# Redesigning a minibinder against a Cof-like hydrolase

The target is a Cof-like hydrolase from Actinomycetaceae, a member of the haloacid dehalogenase superfamily. The site combines a nonpolar patch, formed by a helix and neighboring strands, with several largely polar loops.

Target sequence: MPRVRHRLGVLSSGGNITFAQREFTRPTNVLFDVDGTLTDASSRVLPENIRALQQLHAAGIPITLATGRIIAGAADILAEAGVPGWVVAEGGSIVWDGHTVVRRHPLGAATYARAVRFAEEHRLGMVVNGEEGVVVQSFGAPLFEDVICNASAGREPLRGDVAALAADTITKLSFSGTETQLDRLQELWQAAFPGAVRGHAHFVDVVAPGVTKWEGIELALRARGLEAEHTLGVGDSANDIPWMREIALSYAMPQASAETQAAARWILPAGPAPVADLVAAVLR

Starting binder, 65 residues in three helices: MEELSEDEKSQLKGILRLTVQDFGRGTVKKMMKYFGVDGDPDDVDKVLDKVVEKIAERAKERSEE

Here is the predicted structure of the unmutated complex.
Amino acid sequence: MPRVRHRLGVLSSGGNITFAQREFTRPTNVLFDVDGTLTDASSRVLPENIRALQQLHAAGIPITLATGRIIAGAADILAEAGVPGWVVAEGGSIVWDGHTVVRRHPLGAATYARAVRFAEEHRLGMVVNGEEGVVVQSFGAPLFEDVICNASAGREPLRGDVAALAADTITKLSFSGTETQLDRLQELWQAAFPGAVRGHAHFVDVVAPGVTKWEGIELALRARGLEAEHTLGVGDSANDIPWMREIALSYAMPQASAETQAAARWILPAGPAPVADLVAAVLR
Amino acid sequence: MEELSEDEKSQLKGILRLTVQDFGRGTVKKMMKYFGVDGDPDDVDKVLDKVVEKIAERAKERSEE
């Protein structure tokens, strides 16, 4: 039988939004997607969400961030809030416990070699995540060199020869193209890389087969003695769907696609800080 | 480098956003300095739009040379 989804209103400060969900079960732990969930449309981490992380920690509720970003991009958020947490990074390929990488799942050398040839053949950009850093190369549009080299101040990401990288250390890669290119190539990249995800109009993300955010989250929950039945989570994109189906208190952001919202138990109403409002309601 | 299409400008903005997401908000200020763009570094989306237009202007100027 299809699952019934409930909609809820979130009581916001200074607004008249009323929760449709009237009783909140305090979770034993929380997980949050980062981009589109903790950040606004301008990629700014909302101050209200930083305070929500602090409130969760003060209440003794462990935090996991689950993201397509590398560890550093999520760890910076935890550092800004001054709170500990685990990070499921690179779409699930990396699990970091706040100190040490406890799981690394590389693509495999054969898959990587195929990816390099695919990008060469179709004149795509590549963003490659390896043990020693992030490398970018474009086979069709060289203008990215100026942006990449100077945005990073001579640090990562670096322009480099992706074919020369140690293939067995690569945990995630992304093809970059125009929306038109990636749309035209859809059947080809889906066939060449089963499980690849179109995470953005201009990116196709490739991780090892079977790797999902849920796989990393499940490992993190198990390592910490925590259970999905008592976990609260918020997300906004297709790569959140697997974990939304597994945890008891799953919430989708109001701007998430219909498919993503259908996978979550609850949908947050639109507002300036839906995640922070949910946390405040939960911690009352 | 030829004039950038709107689809290419959008792709370029996506690459810039990935860089900011992975490597931190300090990258925005460095990007603004390098491309000669002013504005609020906390409004990343507006900064990235300005950077893309700067790059597009440079590409157009080269094609007219």

Binder helix 1 lies across target F144, V147, I148 and F203, helix 2 meets the stretch around target N150, and the beginning of helix 3 sits by target S42. All structures and binding outcomes here are computed predictions, not measurements. Each variant is compared with the template, the best design up to that point.

## 1. I15F + R25P + D42E

Binder I15 rests against target F144, I148 and F203, binder R25 has no consistent partner, and the backbone of binder D42 hydrogen-bonds to target R44. The variant is predicted to bind worse and is dropped. It cannot be placed reliably on the target. Crowding by phenylalanine or backbone strain from proline could contribute, but the changes cannot be separated.

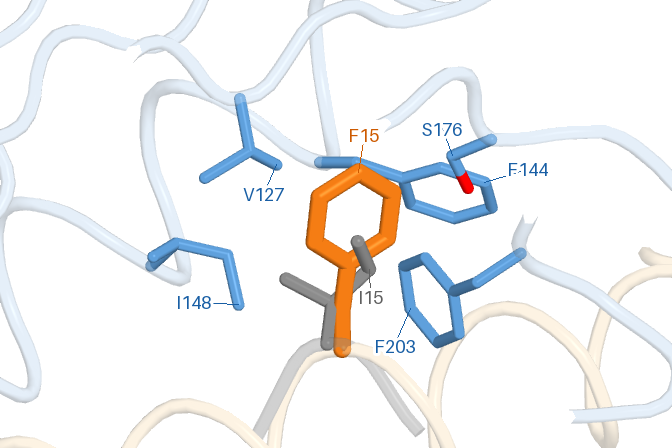
I15F, with the old side chain in gray, the new one in orange, and target residues including F144, I148 and F203 in blue. Throughout, dashed lines are the polar contacts of just the one model drawn; the text follows the consensus of the predictions, so the two can differ.

## 2. Q11W + V44Y

Binder Q11, in helix 1, hydrogen-bonds to target S176 and the T178 backbone and touches G177 and H202. Binder V44, in helix 3, touches target S42. The calculation favors the pair, which enters the template. W11 keeps the bond to target S176 and also reaches A141 and F144, while binder Y44 stays against target S42. The indole plausibly helps by covering nonpolar surface while still donating a hydrogen bond, though the tyrosine may contribute too.

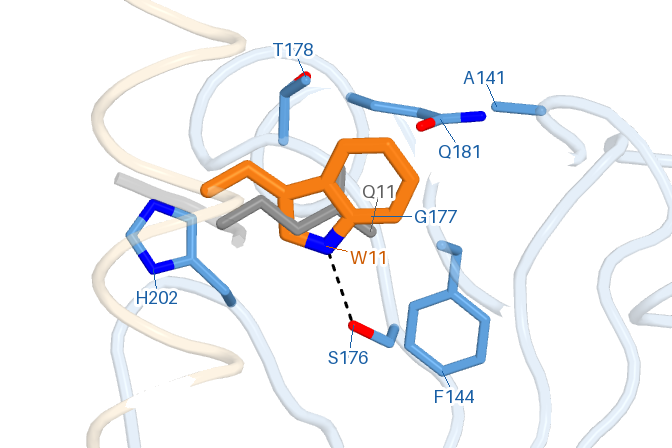
Q11W among target A141, F144, S176, T178 and H202.

## 3. F23V

Binder F23, at the end of helix 1, lies against target E156 and P157. With valine there, binding is predicted to be much weaker, so F23 stays. V23 only grazes target G73, D76, R155 and E156. Aromatic rings stack well on proline, and valine probably lacks the reach and flat face to substitute.

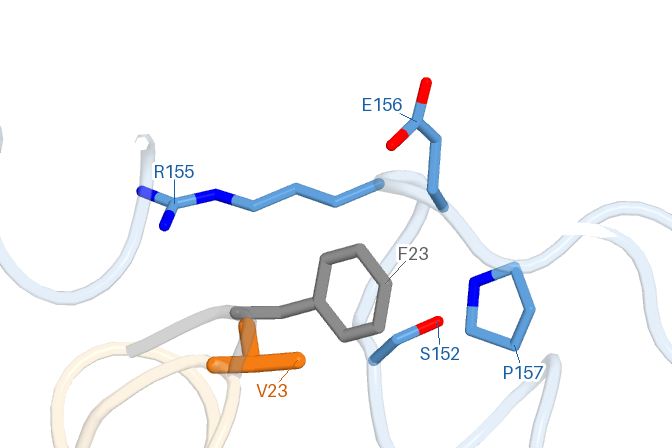
F23V beside target S152, R155, E156 and P157.

## 4. F23I

Isoleucine now replaces the same ring beside target E156 and P157. This variant is predicted to bind far worse and is set aside. I23 touches target S152 instead, and binder R25 loses contact with target S42 and S43. Both branched replacements give up the close contact with the proline, suggesting that nonpolar character alone is insufficient here.

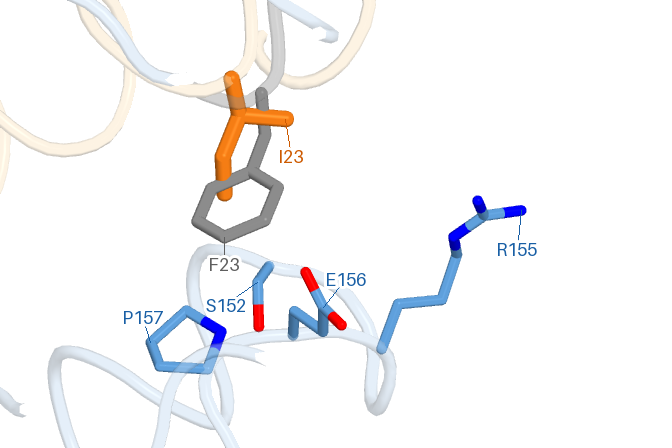
F23I beside target S152, R155, E156 and P157.

## 5. D22N + K30H

Binder D22 only brushes target R69 and I70. Binder K30, in helix 2, touches target A153 and sits near R155, another positive charge. The variant is predicted to bind more tightly and becomes the template.

N22 settles against target R69 and I70, hydrogen-bonding to the I70 backbone and, through its own backbone, to that of G73. H30 bonds to the backbone of target N150 and touches A151 and A153. Added backbone bonds and reduced charge repulsion are both reasonable explanations, and neither change is tested alone.

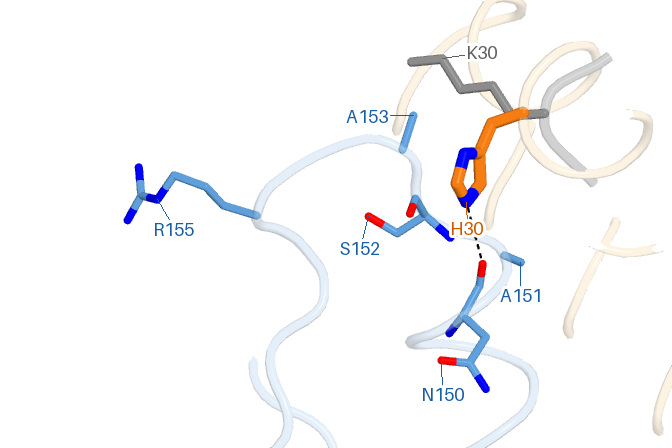
K30H near target N150, A151, A153 and R155.

## 6. T19V

Binder T19, in helix 1, makes only glancing contact with target I148 and P157. Valine is favored by the calculation and is carried forward. V19 sits against target I148, and binder Q21 gains a hydrogen bond to target D35. Exchanging a hydroxyl for a methyl preserves the shape and likely suits the nonpolar neighbor better.

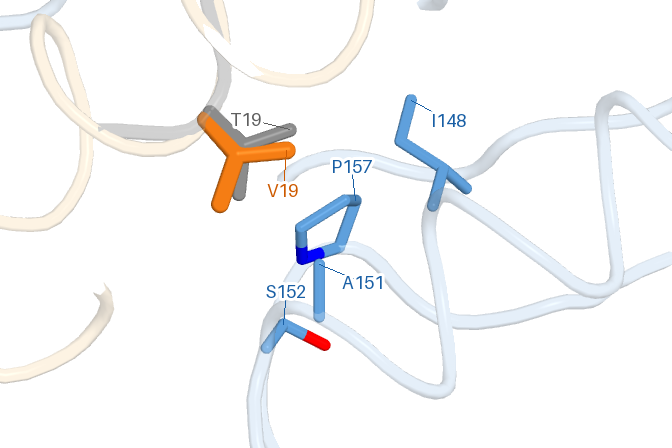
T19V with target I148, A151, S152 and P157.

## 7. F35Y

Binder F35, in helix 2, has no lasting target contact in this template. Predicted binding is about the same with tyrosine, and F35 remains. Y35 just skims target N150, so its hydroxyl appears to have little to work with.

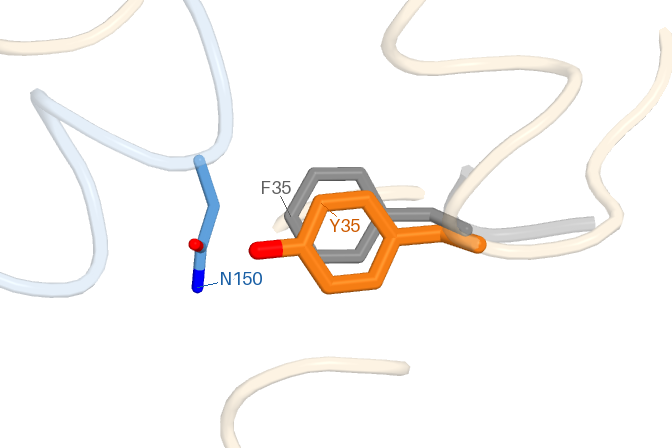
F35Y next to target N150.

## 8. I15R

Binder I15 nestles against target F144 and I148. Arginine is strongly disfavored by the calculation and is not kept. No dependable bound arrangement emerges. A likely cause is the cost of burying a long, charged side chain in a nonpolar patch.

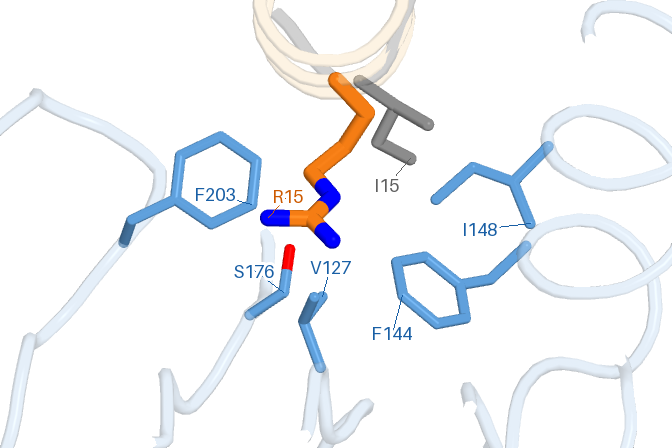
I15R laid onto the template's pose, with target F144, I148 and F203.

## 9. W11Y + I15L + Y34V

Binder W11 spans target A141, F144, S176 to T178 and H202. Binder I15 touches target F144 and I148, and binder Y34 touches target N150. The variant is predicted to bind about as well as the template, which stands.

Y11 keeps the bond to target S176 and every neighbor except A141. L15 adds target F203, while V34 nearly loses target N150. Tyrosine seems able to fill tryptophan's role as a hydrogen-bonding ring, although gains and losses could be cancelling.

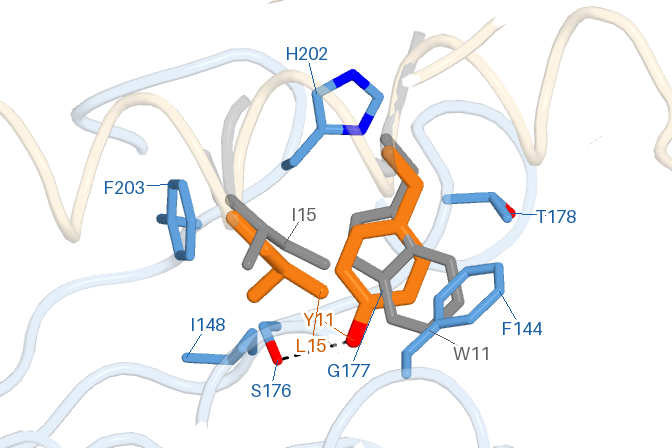
W11Y + I15L with target F144, I148, S176, H202 and F203.

## 10. D7Y + W11N

Binder D7, early in helix 1, hydrogen-bonds to target T178 and T180 despite the nearby negative charge of E179. Binder W11 covers the surface around target F144 and S176. Predicted binding is far weaker, and both changes are discarded.

The binder shifts, with Y7 bonding to the backbone of target R123, and N11 to target S138 and S176. Losing the aspartate's bonds, the large ring, or both probably unseats this end of the helix. New hydrogen bonds need not mean a better interface.

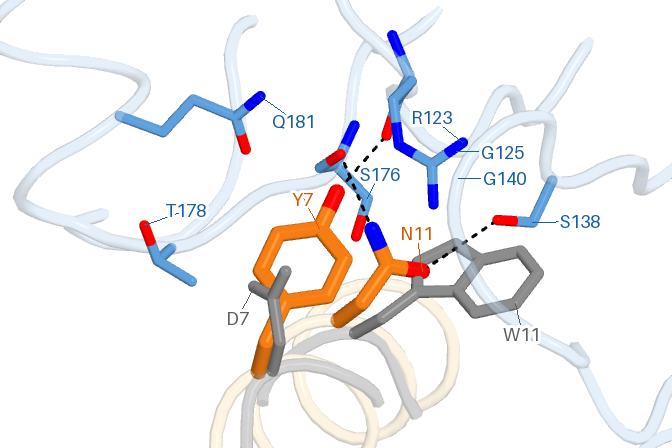
D7Y + W11N, with the old binder laid onto the new pose, near target R123, S138, S176 and T178.

## 11. R25Q

Binder R25, in helix 2, now forms a salt bridge with target E80. The calculation finds little difference with glutamine, so the template is unchanged. Q25 loses the bridge and only brushes target R44. The ion pair is apparently worth little, perhaps because water competes for both charges.

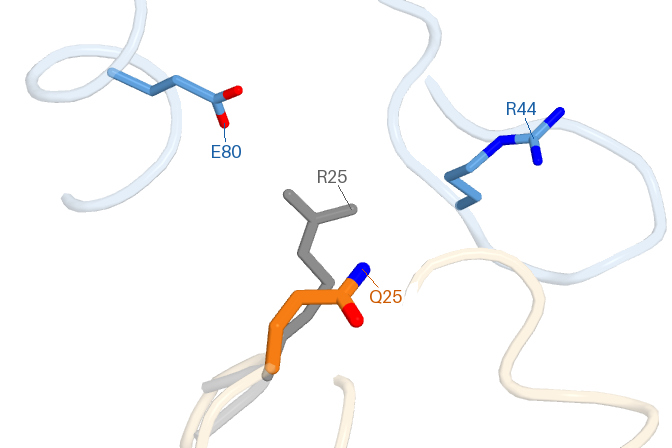
R25Q with target R44 and E80.

## 12. D7F + R17P + V19L

In helix 1, binder D7 bonds to target T178 and T180, binder R17 bonds to target S43, and binder V19 touches target I148. The variant is predicted to bind much worse and is dropped. Its position on the target is uncertain. A mid-helix proline is a natural suspect because it interrupts backbone hydrogen bonding, but removing the aspartate or enlarging the valine may also matter.

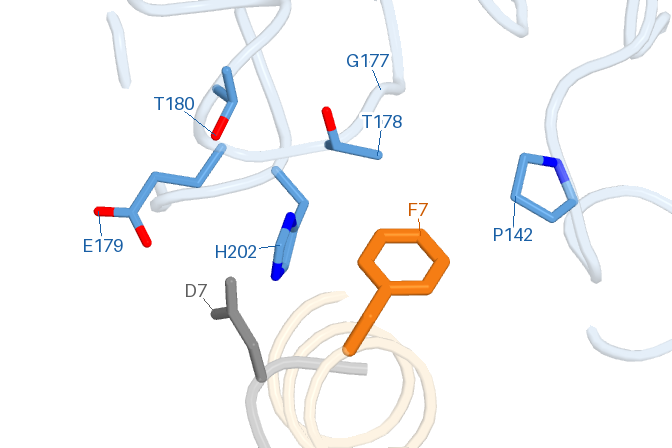
D7F near target T178, E179 and T180.

## 13. I15L

Leucine alone replaces binder I15, the neighbor of target F144 and I148. Predicted binding is essentially unchanged, and I15 stays. L15 holds both contacts and adds target F203 without evident benefit. The position seems to accept either aliphatic shape of this size.

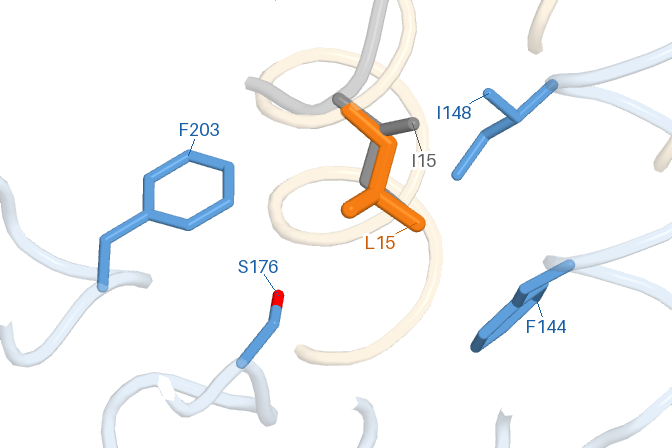
I15L among target F144, I148, S176 and F203.

## 14. L12V + R25Q + T27N

Binder L12 touches target V147, binder R25 pairs with target E80, and binder T27 grazes target A151. Together the changes are predicted to bind better, and all three join the template.

V12 contacts target L143 as well as V147. N27 meets target S152 and bonds to the A153 backbone, while Q25 lies loosely by target V45 and E80. Since R25Q alone makes little difference, the gain probably comes from L12V, T27N or both.

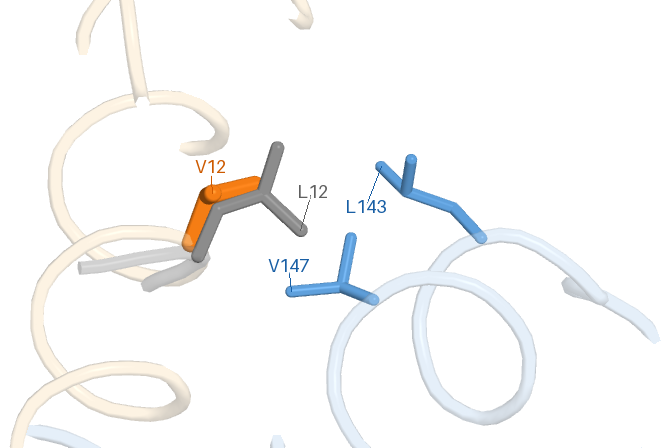
L12V beside target L143 and V147.

## 15. L18F

Binder L18, in helix 1, leans on target F203. The phenylalanine variant is predicted to bind more tightly and becomes the template. F18 keeps that contact and extends to target V127 and I148, while binder W11 gains a bond to the backbone of target G177. The larger ring likely fills nonpolar space that leucine leaves open.

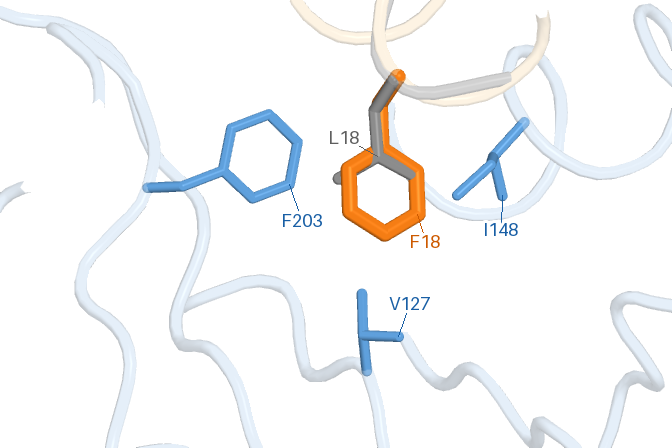
L18F with target V127, I148 and F203.

## 16. D45Y + I55L

In helix 3, binder D45 touches target S42 and binder I55 touches target V147. The calculation disfavors the pair, and neither is kept. Y45 still meets target S42, but L55 nearly loses target V147. Binder Q21 also loses close contact with target D35 and S43, as does binder Y44 with target R44. These losses may outweigh contacts gained elsewhere, though which change is responsible remains open.

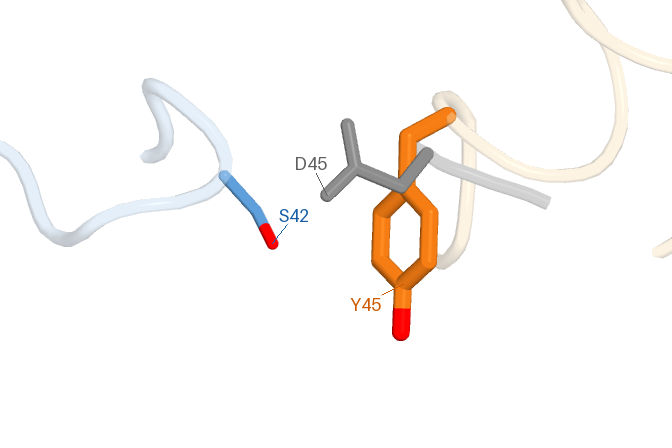
D45Y next to target S42.

## The resulting design

Variant 15 is the best overall and is predicted to bind far better than the starting binder. It carries Q11W + L12V + L18F + T19V + D22N + R25Q + T27N + K30H + V44Y.

Final sequence: MEELSEDEKSWVKGILRFVVQNFGQGNVKHMMKYFGVDGDPDDYDKVLDKVVEKIAERAKERSEE

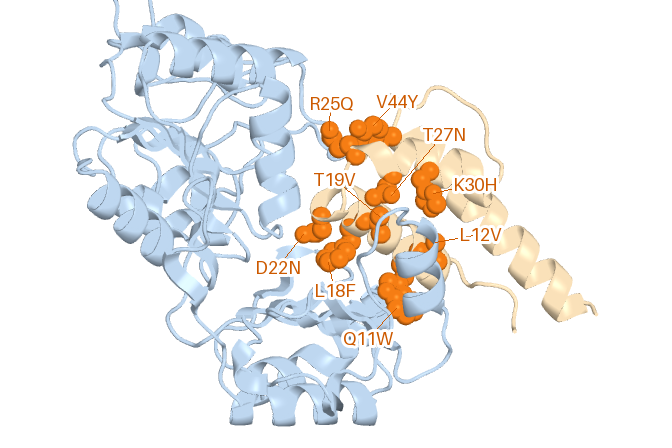
The final complex, with the target in pale blue, the binder in pale orange, and side chains that differ from the start as orange spheres.

## What this target wants from a binder

The predictions favor an interface carried by helix 1, with a nonpolar face against target F144, V147, I148 and F203. On the binder, that means isoleucine or leucine at 15, phenylalanine at 18 and valine at 19. At either side, they favor a ring at 11 that can hydrogen-bond to target S176, and phenylalanine at 23 against target P157.

Around this core, the favored designs use polar side chains that bond to the target's backbone: binder D7, N22, N27 and H30 reach target T180, I70, A153 and N150, respectively. Support for these, and for the ring at 11, comes only from combined changes. Binder positions 25 and 35 tolerate glutamine and tyrosine, respectively, with little effect.

The predictions argue against arginine at 15 and branched aliphatic residues at 23. With less certainty, they also argue against prolines within the helices and against giving up D7 together with the ring at 11.